# Nanobody swaps against a Pseudomonas DUF2622 protein

A tyrosine in a surface loop marks this site on a DUF2622 domain-containing protein from Pseudomonas, with a helix on one side and strands on the other. The binder is a nanobody, numbered sequentially along its chain.

Target: MALYLVRVELFNANGDDYTELHDQLEARGLYRKIRADGGGVYDMPSGTYFGESELSTIRLQEWVSGVADPHSHPKAASVFVAQVGDWQSFLHRS

Starting nanobody: QVQLVESGGGLVQPGRSLRLSCAASGYIDKKARMAWYRQAPGKQRELVASIYGDGDANYADSVKGRFTISRDNGKNTVYLQMNSLKPEDTAVYYCNVPFFNYWGQGTQVTVSS

The predicted pose of the binder on its target:
Amino acid sequence: MALYLVRVELFNANGDDYTELHDQLEARGLYRKIRADGGGVYDMPSGTYFGESELSTIRLQEWVSGVADPHSHPKAASVFVAQVGDWQSFLHRS
Amino acid sequence: QVQLVESGGGLVQPGRSLRLSCAASGYIDKKARMAWYRQAPGKQRELVASIYGDGDANYADSVKGRFTISRDNGKNTVYLQMNSLKPEDTAVYYCNVPFFNYWGQGTQVTVSS
């Protein structure tokens, strides 16, 4: 399992599209929330997901694009995936 | 805030079955990966099984073929069906959401003659 940051932008999407995208990513362990070392839970910025996956960076990007692209038109979704080592943030509590 | 409440534990004879339930309440993502851990007296807590929001499951070698994890996302509940119970399965069983480190209080399972 590796830790990933995933950013997705959908084009011409509605609220139902975003809700379905969130559910699909969450079902495979990519959450719009993170847990800080002190135990609090914080909201990621819009369109941003954090979580663990056994997939490589390339495979995860391909999978996320496959999930997101049906919700995005006429452009395919923009998807960015980075494996996370050290991270720092200023976020608001959930 | 999140509460996880386990139920279904008890005293049973070897070879029998039990079904554990874990109900989640409060603010929890309905599709978060969930898990069962167990801790026997004097031993470290160990993973038993985990399940992704889409139903994909993983098991410890010691329980493969005997235990089945499942979930009902509509009820926000995860289950552990424990068949062919053995004395070495005796432990407190905990429900957990690993990524967020939420833990239940545990339910005792005792397997003895």

Nothing here is measured in a lab: structures and outcomes alike are computed predictions. Each variant is built on and compared with the best design so far, the incumbent.

## F100L

Q: Does F100L leave predicted binding unchanged?

A: No, predicted binding goes down sharply. The binder's Phe100, in CDR3, rests against target Tyr31, Lys33 and Val41. With leucine, the complex cannot be placed reliably. Leucine is also hydrophobic, so the ring's size and flat shape may matter.

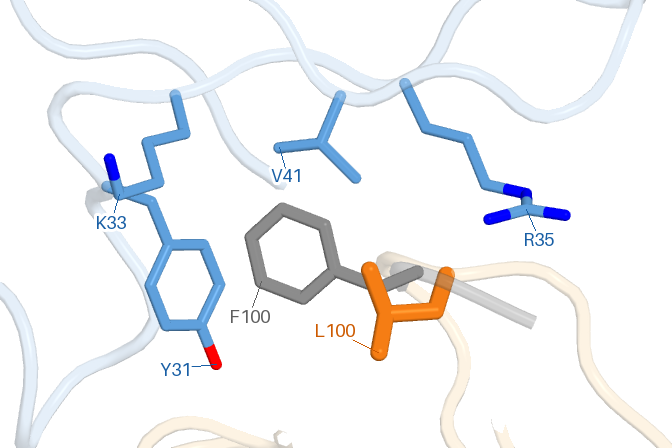
F100L near target Tyr31, Lys33 and Val41, with the old side chain gray, the new one orange and target residues blue. Here and below, any dashes link polar atoms that lie close in one sampled model; a bond that most other predictions lack is treated as absent in the text.

## F100H

Q: Tell me if F100H compromises predicted binding.

A: Yes, predicted binding is badly compromised, and the pose becomes uncertain. Histidine keeps a flat ring but is smaller and more polar, probably a poor match for target Tyr31 and Val41.

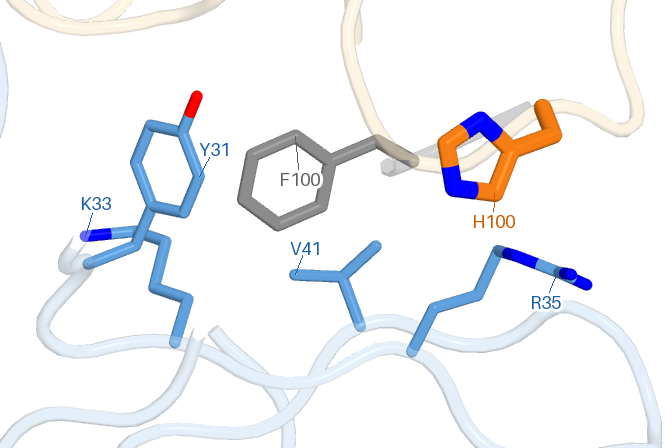
F100H laid onto the earlier pose, near target Tyr31, Lys33 and Val41.

## F99I and F100K

Q: Explain whether the F99I, F100K variant gains or loses predicted affinity compared with the incumbent.

A: It loses much predicted affinity. The binder's Phe99, also in CDR3, nestles among target Leu3, Tyr31, Phe50, Gly51 and Glu52. This variant removes both neighboring rings and could bring a positive charge near target Lys33. No dependable pose emerges, and neither swap can be blamed alone.

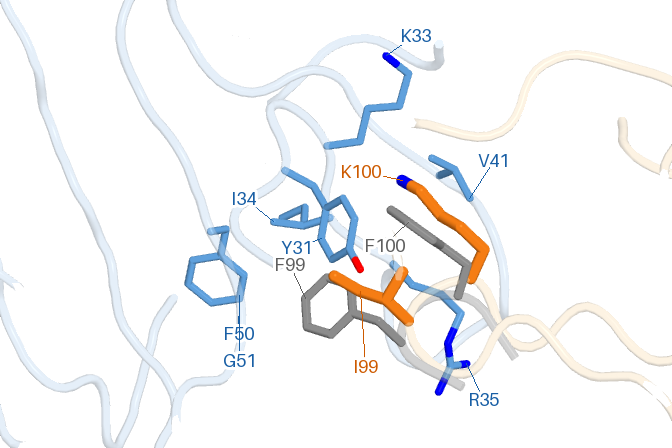
F99I and F100K laid onto the earlier pose, near target Tyr31, Lys33 and Phe50.

## F100Q

Q: Does F100Q leave modelled binding unchanged?

A: No, modelled binding drops steeply, with no trustworthy pose. Glutamine's flexible, polar side chain presumably cannot replace the broad nonpolar face that phenylalanine offers target Tyr31 and Val41.

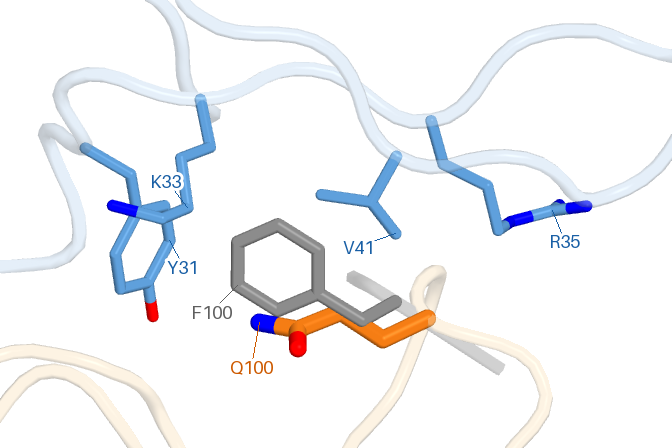
F100Q laid onto the earlier pose, near target Tyr31, Lys33 and Val41.

## G53P

Q: Tell me if G53P compromises expected binding.

A: Yes, expected binding suffers heavily. The binder's Gly53, in CDR2, forms a backbone-to-backbone hydrogen bond with Ala27 in the target's helix. Proline lacks an amide hydrogen and restricts the backbone, either of which could explain why the complex no longer settles.

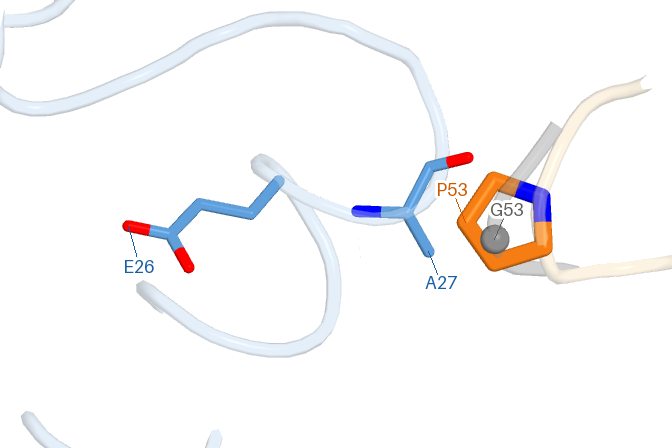
G53P near target Glu26 and Ala27.

## D29R and F100E

Q: Explain whether the D29R, F100E variant gains or loses computed affinity against the incumbent.

A: Its computed affinity falls a long way. The binder's Asp29, in CDR1, lies against target Glu26, a like charge, so arginine looks attractive on paper. But the pose is unresolved, and because Phe100 is replaced too, arginine's own effect stays hidden.

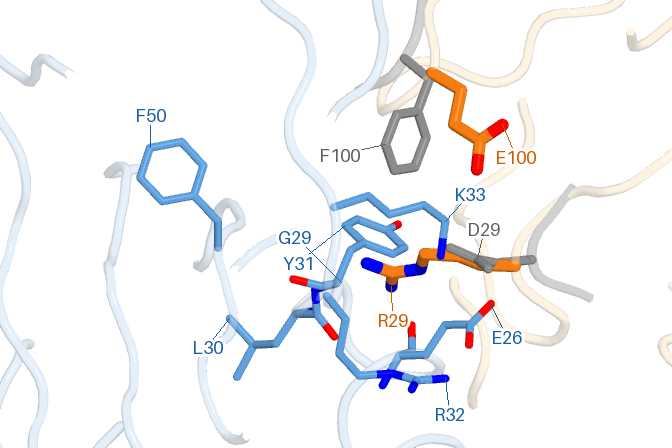
D29R and F100E laid onto the earlier pose, near target Glu26, Tyr31 and Lys33.

## K31N and Y52Q

Q: Do K31N and Y52Q leave predicted binding unchanged?

A: No, predicted binding goes down. The binder's Lys31, in CDR1, lies along target Asp23, Glu26 and Ala27, while its Tyr52, in CDR2, leans on target Arg28. Smaller polar side chains may cover this helix less well, but the pose is unreliable and the swaps cannot be separated.

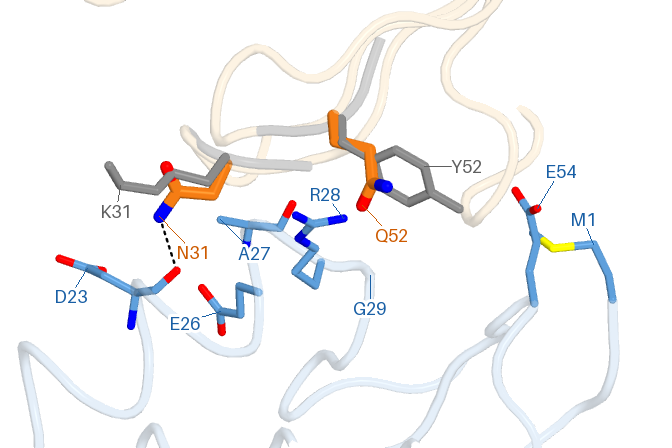
K31N and Y52Q near target Asp23, Glu26, Ala27 and Arg28.

## Y52W

Q: Tell me if Y52W compromises predicted binding.

A: It doesn't; it strengthens predicted binding. Where tyrosine meets only target Arg28, tryptophan also reaches target Met1 and Gly29. The larger ring system probably buries more surface at the end of the helix. This variant becomes the incumbent.

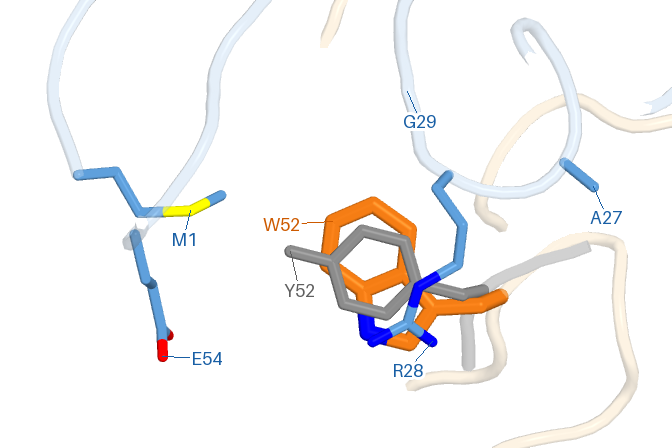
Y52W near target Met1, Arg28 and Gly29.

## F100L

Q: Explain whether F100L, now alongside Trp52, gains or loses modelled affinity compared with the incumbent.

A: It loses a great deal of modelled affinity. In the incumbent, the binder's Phe100 retains its earlier partners and adds a backbone hydrogen bond to target Arg35. Leucine again leaves the pose in doubt, so the improved CDR2 apparently cannot compensate.

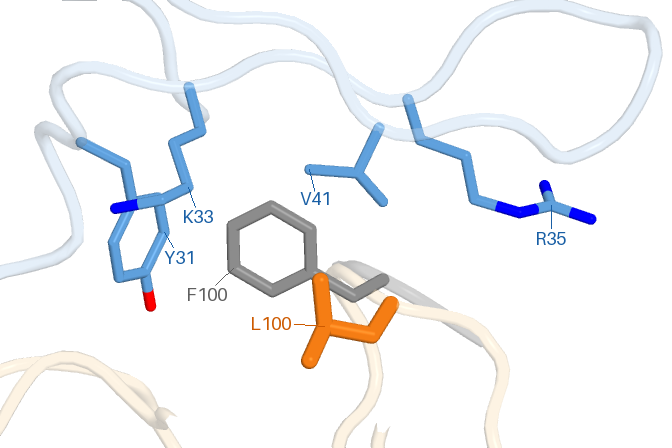
F100L laid onto the earlier pose, near target Tyr31, Lys33, Arg35 and Val41.

## R33L

Q: Does R33L leave expected binding unchanged?

A: No, expected binding declines sharply, without a credible pose. The binder's Arg33, in CDR1, hydrogen-bonds to the backbone of target Tyr31. It also forms a salt bridge with target Glu52 in the starting design, though not in the incumbent. Leucine's short, nonpolar side chain likely cannot serve this polar spot.

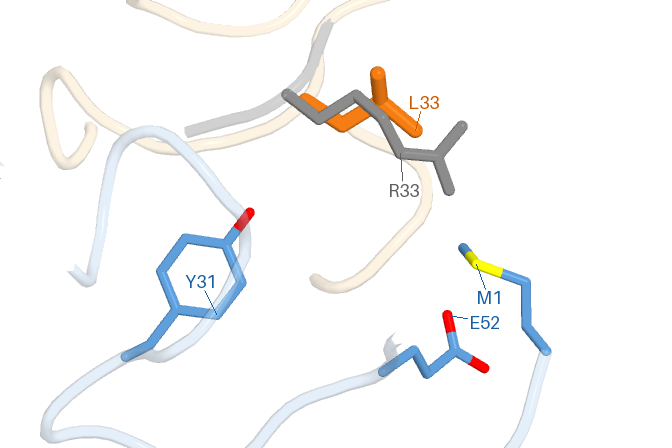
R33L laid onto the earlier pose, near target Met1, Tyr31 and Glu52.

## F99N and F100Y

Q: Tell me if F99N with F100Y compromises computed binding.

A: Yes, computed binding is severely compromised, and the docking is uncertain. Asparagine puts a small polar group where a ring meets target Leu3, Tyr31 and Phe50, a plausible cause. Tyrosine's added hydroxyl could also interfere, but that swap is never tested alone.

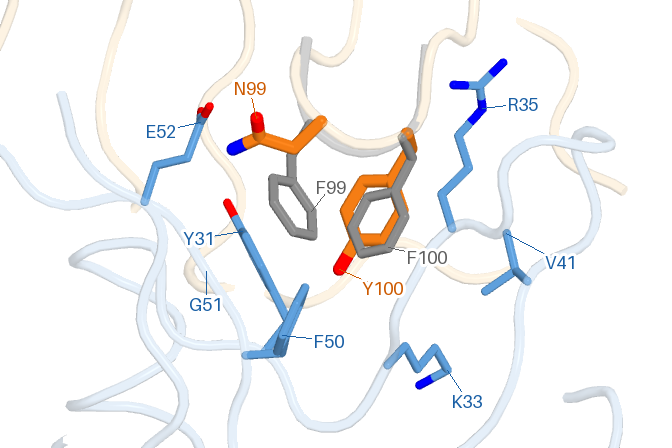
F99N and F100Y laid onto the earlier pose, near target Tyr31, Val41 and Phe50.

## D29F

Q: Explain whether the D29F variant gains or loses predicted affinity relative to the incumbent.

A: It gains a great deal of predicted affinity. In the incumbent, the binder's Asp29 touches target Glu26 and Tyr31 and forms a salt bridge with target Lys33. Phenylalanine simply lies against that lysine, and the binder's Phe100 loses touch with target Val41. Ending the repulsion from Glu26 while giving the lysine a ring to rest on may outweigh these losses. The new incumbent carries Y52W and D29F.

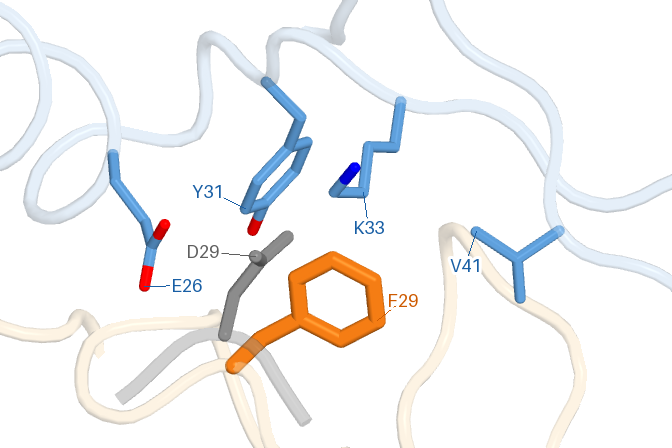
D29F near target Glu26, Tyr31 and Lys33.

## F100L

Q: Does F100L leave modelled binding unchanged with both Trp52 and Phe29 in the binder?

A: No, modelled binding again plunges. The binder's Phe100 now spans target Tyr31, Lys33, Ile34 and Arg35, with a backbone hydrogen bond to the last. Leucine merely grazes Arg35, supporting the idea that it is too small to bridge this surface.

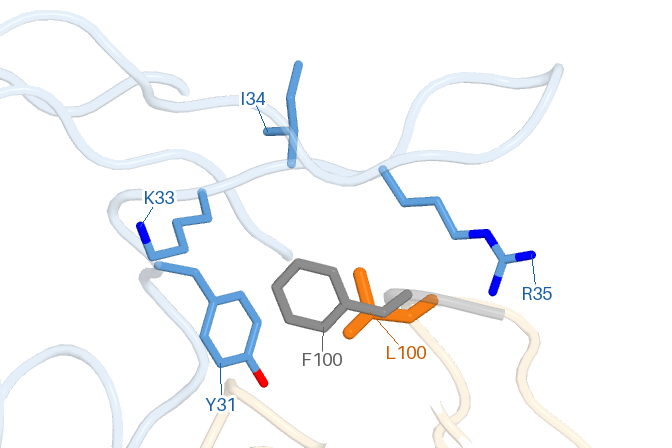
F100L near target Tyr31, Lys33, Ile34 and Arg35.

## W52H and F100P

Q: Tell me if W52H with F100P compromises expected binding.

A: Yes, expected binding is greatly weakened, and no firm pose remains. Histidine shrinks the ring covering target Met1, Arg28 and Gly29. Proline removes the CDR3 ring and may disrupt the backbone hydrogen bond to target Arg35. Their individual shares are unknown.

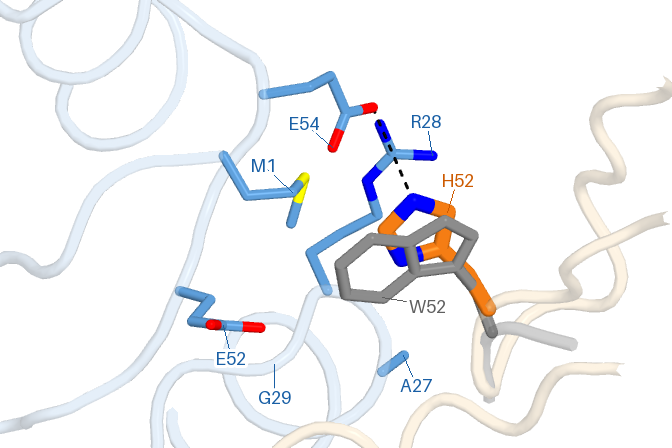
W52H near target Met1, Arg28 and Gly29.

## F29R

Q: Explain whether the F29R variant gains or loses computed affinity against the incumbent.

A: It loses computed affinity by a wide margin. Arginine touches target Glu26 as well as Lys33, and the binder's Phe100 regains target Val41, so added contact is no guarantee. With acidic Glu26 and basic Lys33 both nearby, either charge at binder position 29 may meet repulsion that phenylalanine avoids.

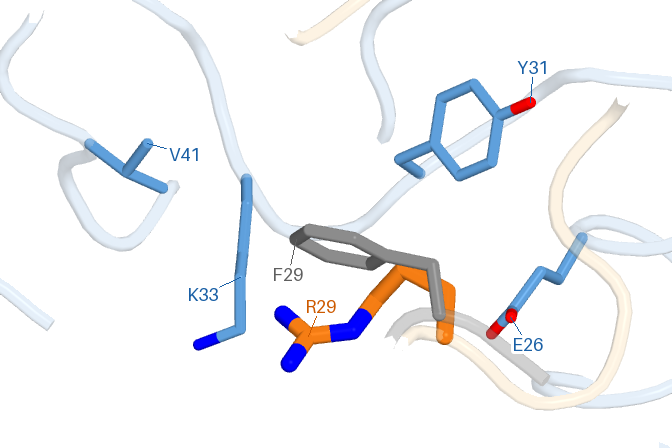
F29R near target Glu26, Tyr31 and Lys33.

## K31F and Y102M

Q: Do K31F and Y102M leave predicted binding unchanged?

A: No, predicted binding goes up. The binder's Phe31 keeps lysine's contacts with target Glu26 and Ala27, including the backbone hydrogen bond to Glu26, and also reaches target Asp23. In CDR3, Tyr102 rests on target Arg35, whereas Met102 only brushes target Val41. Better coverage of the helix is a plausible reason, but neither swap is isolated. Both are carried forward.

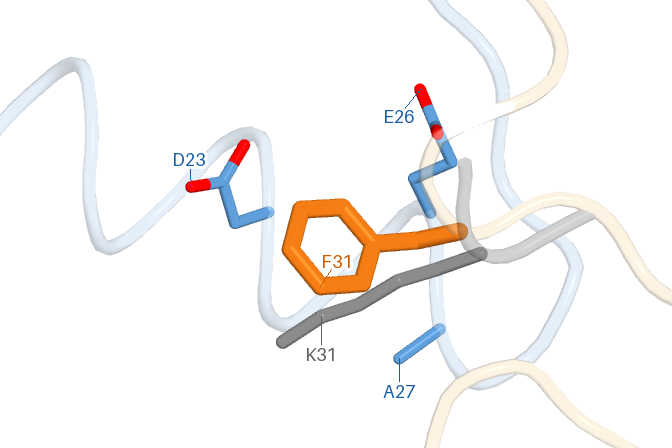
K31F near target Asp23, Glu26 and Ala27.

## The final design

The best design overall combines D29F, K31F, Y52W and Y102M. It has a confidently modelled interface and is predicted to bind far better than the start.

Final nanobody: QVQLVESGGGLVQPGRSLRLSCAASGYIFKFARMAWYRQAPGKQRELVASIWGDGDANYADSVKGRFTISRDNGKNTVYLQMNSLKPEDTAVYYCNVPFFNMWGQGTQVTVSS

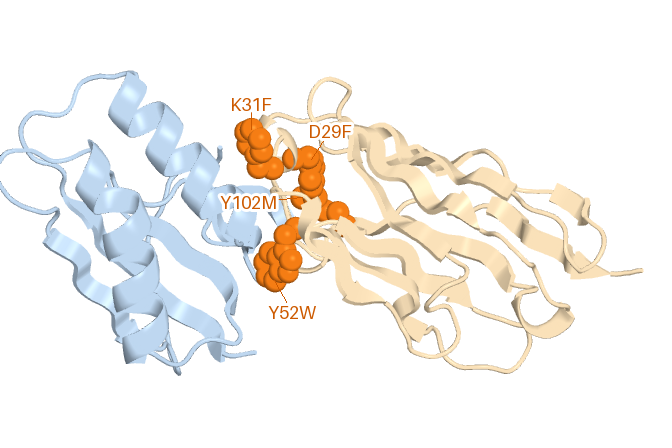
The final complex, with the target pale blue, the binder pale orange and side chains that differ from the start as orange spheres.

## What this target wants

The predictions favor phenylalanines at binder positions 99 and 100, both against target Tyr31 and extending onto the strands. Every variant that replaces Phe100 fares much worse, while Phe99 is only ever changed alongside it.

Around the target's helix, they favor tryptophan at binder position 52, glycine at 53 and, less certainly, phenylalanine at 31. The binder's Arg33 supplies a hydrogen bond to target Tyr31, and its Asp54 and Asp56, both untested, form salt bridges with target Arg28.

At binder position 29, phenylalanine is favored over either charge tried. Its benefit may be partly indirect, since in the final model it is the binder's Tyr27 and Ile28 that contact target Lys33.

The predictions argue against smaller or polar replacements at binder position 100, proline at 53, leucine at 33 and charged side chains at 29.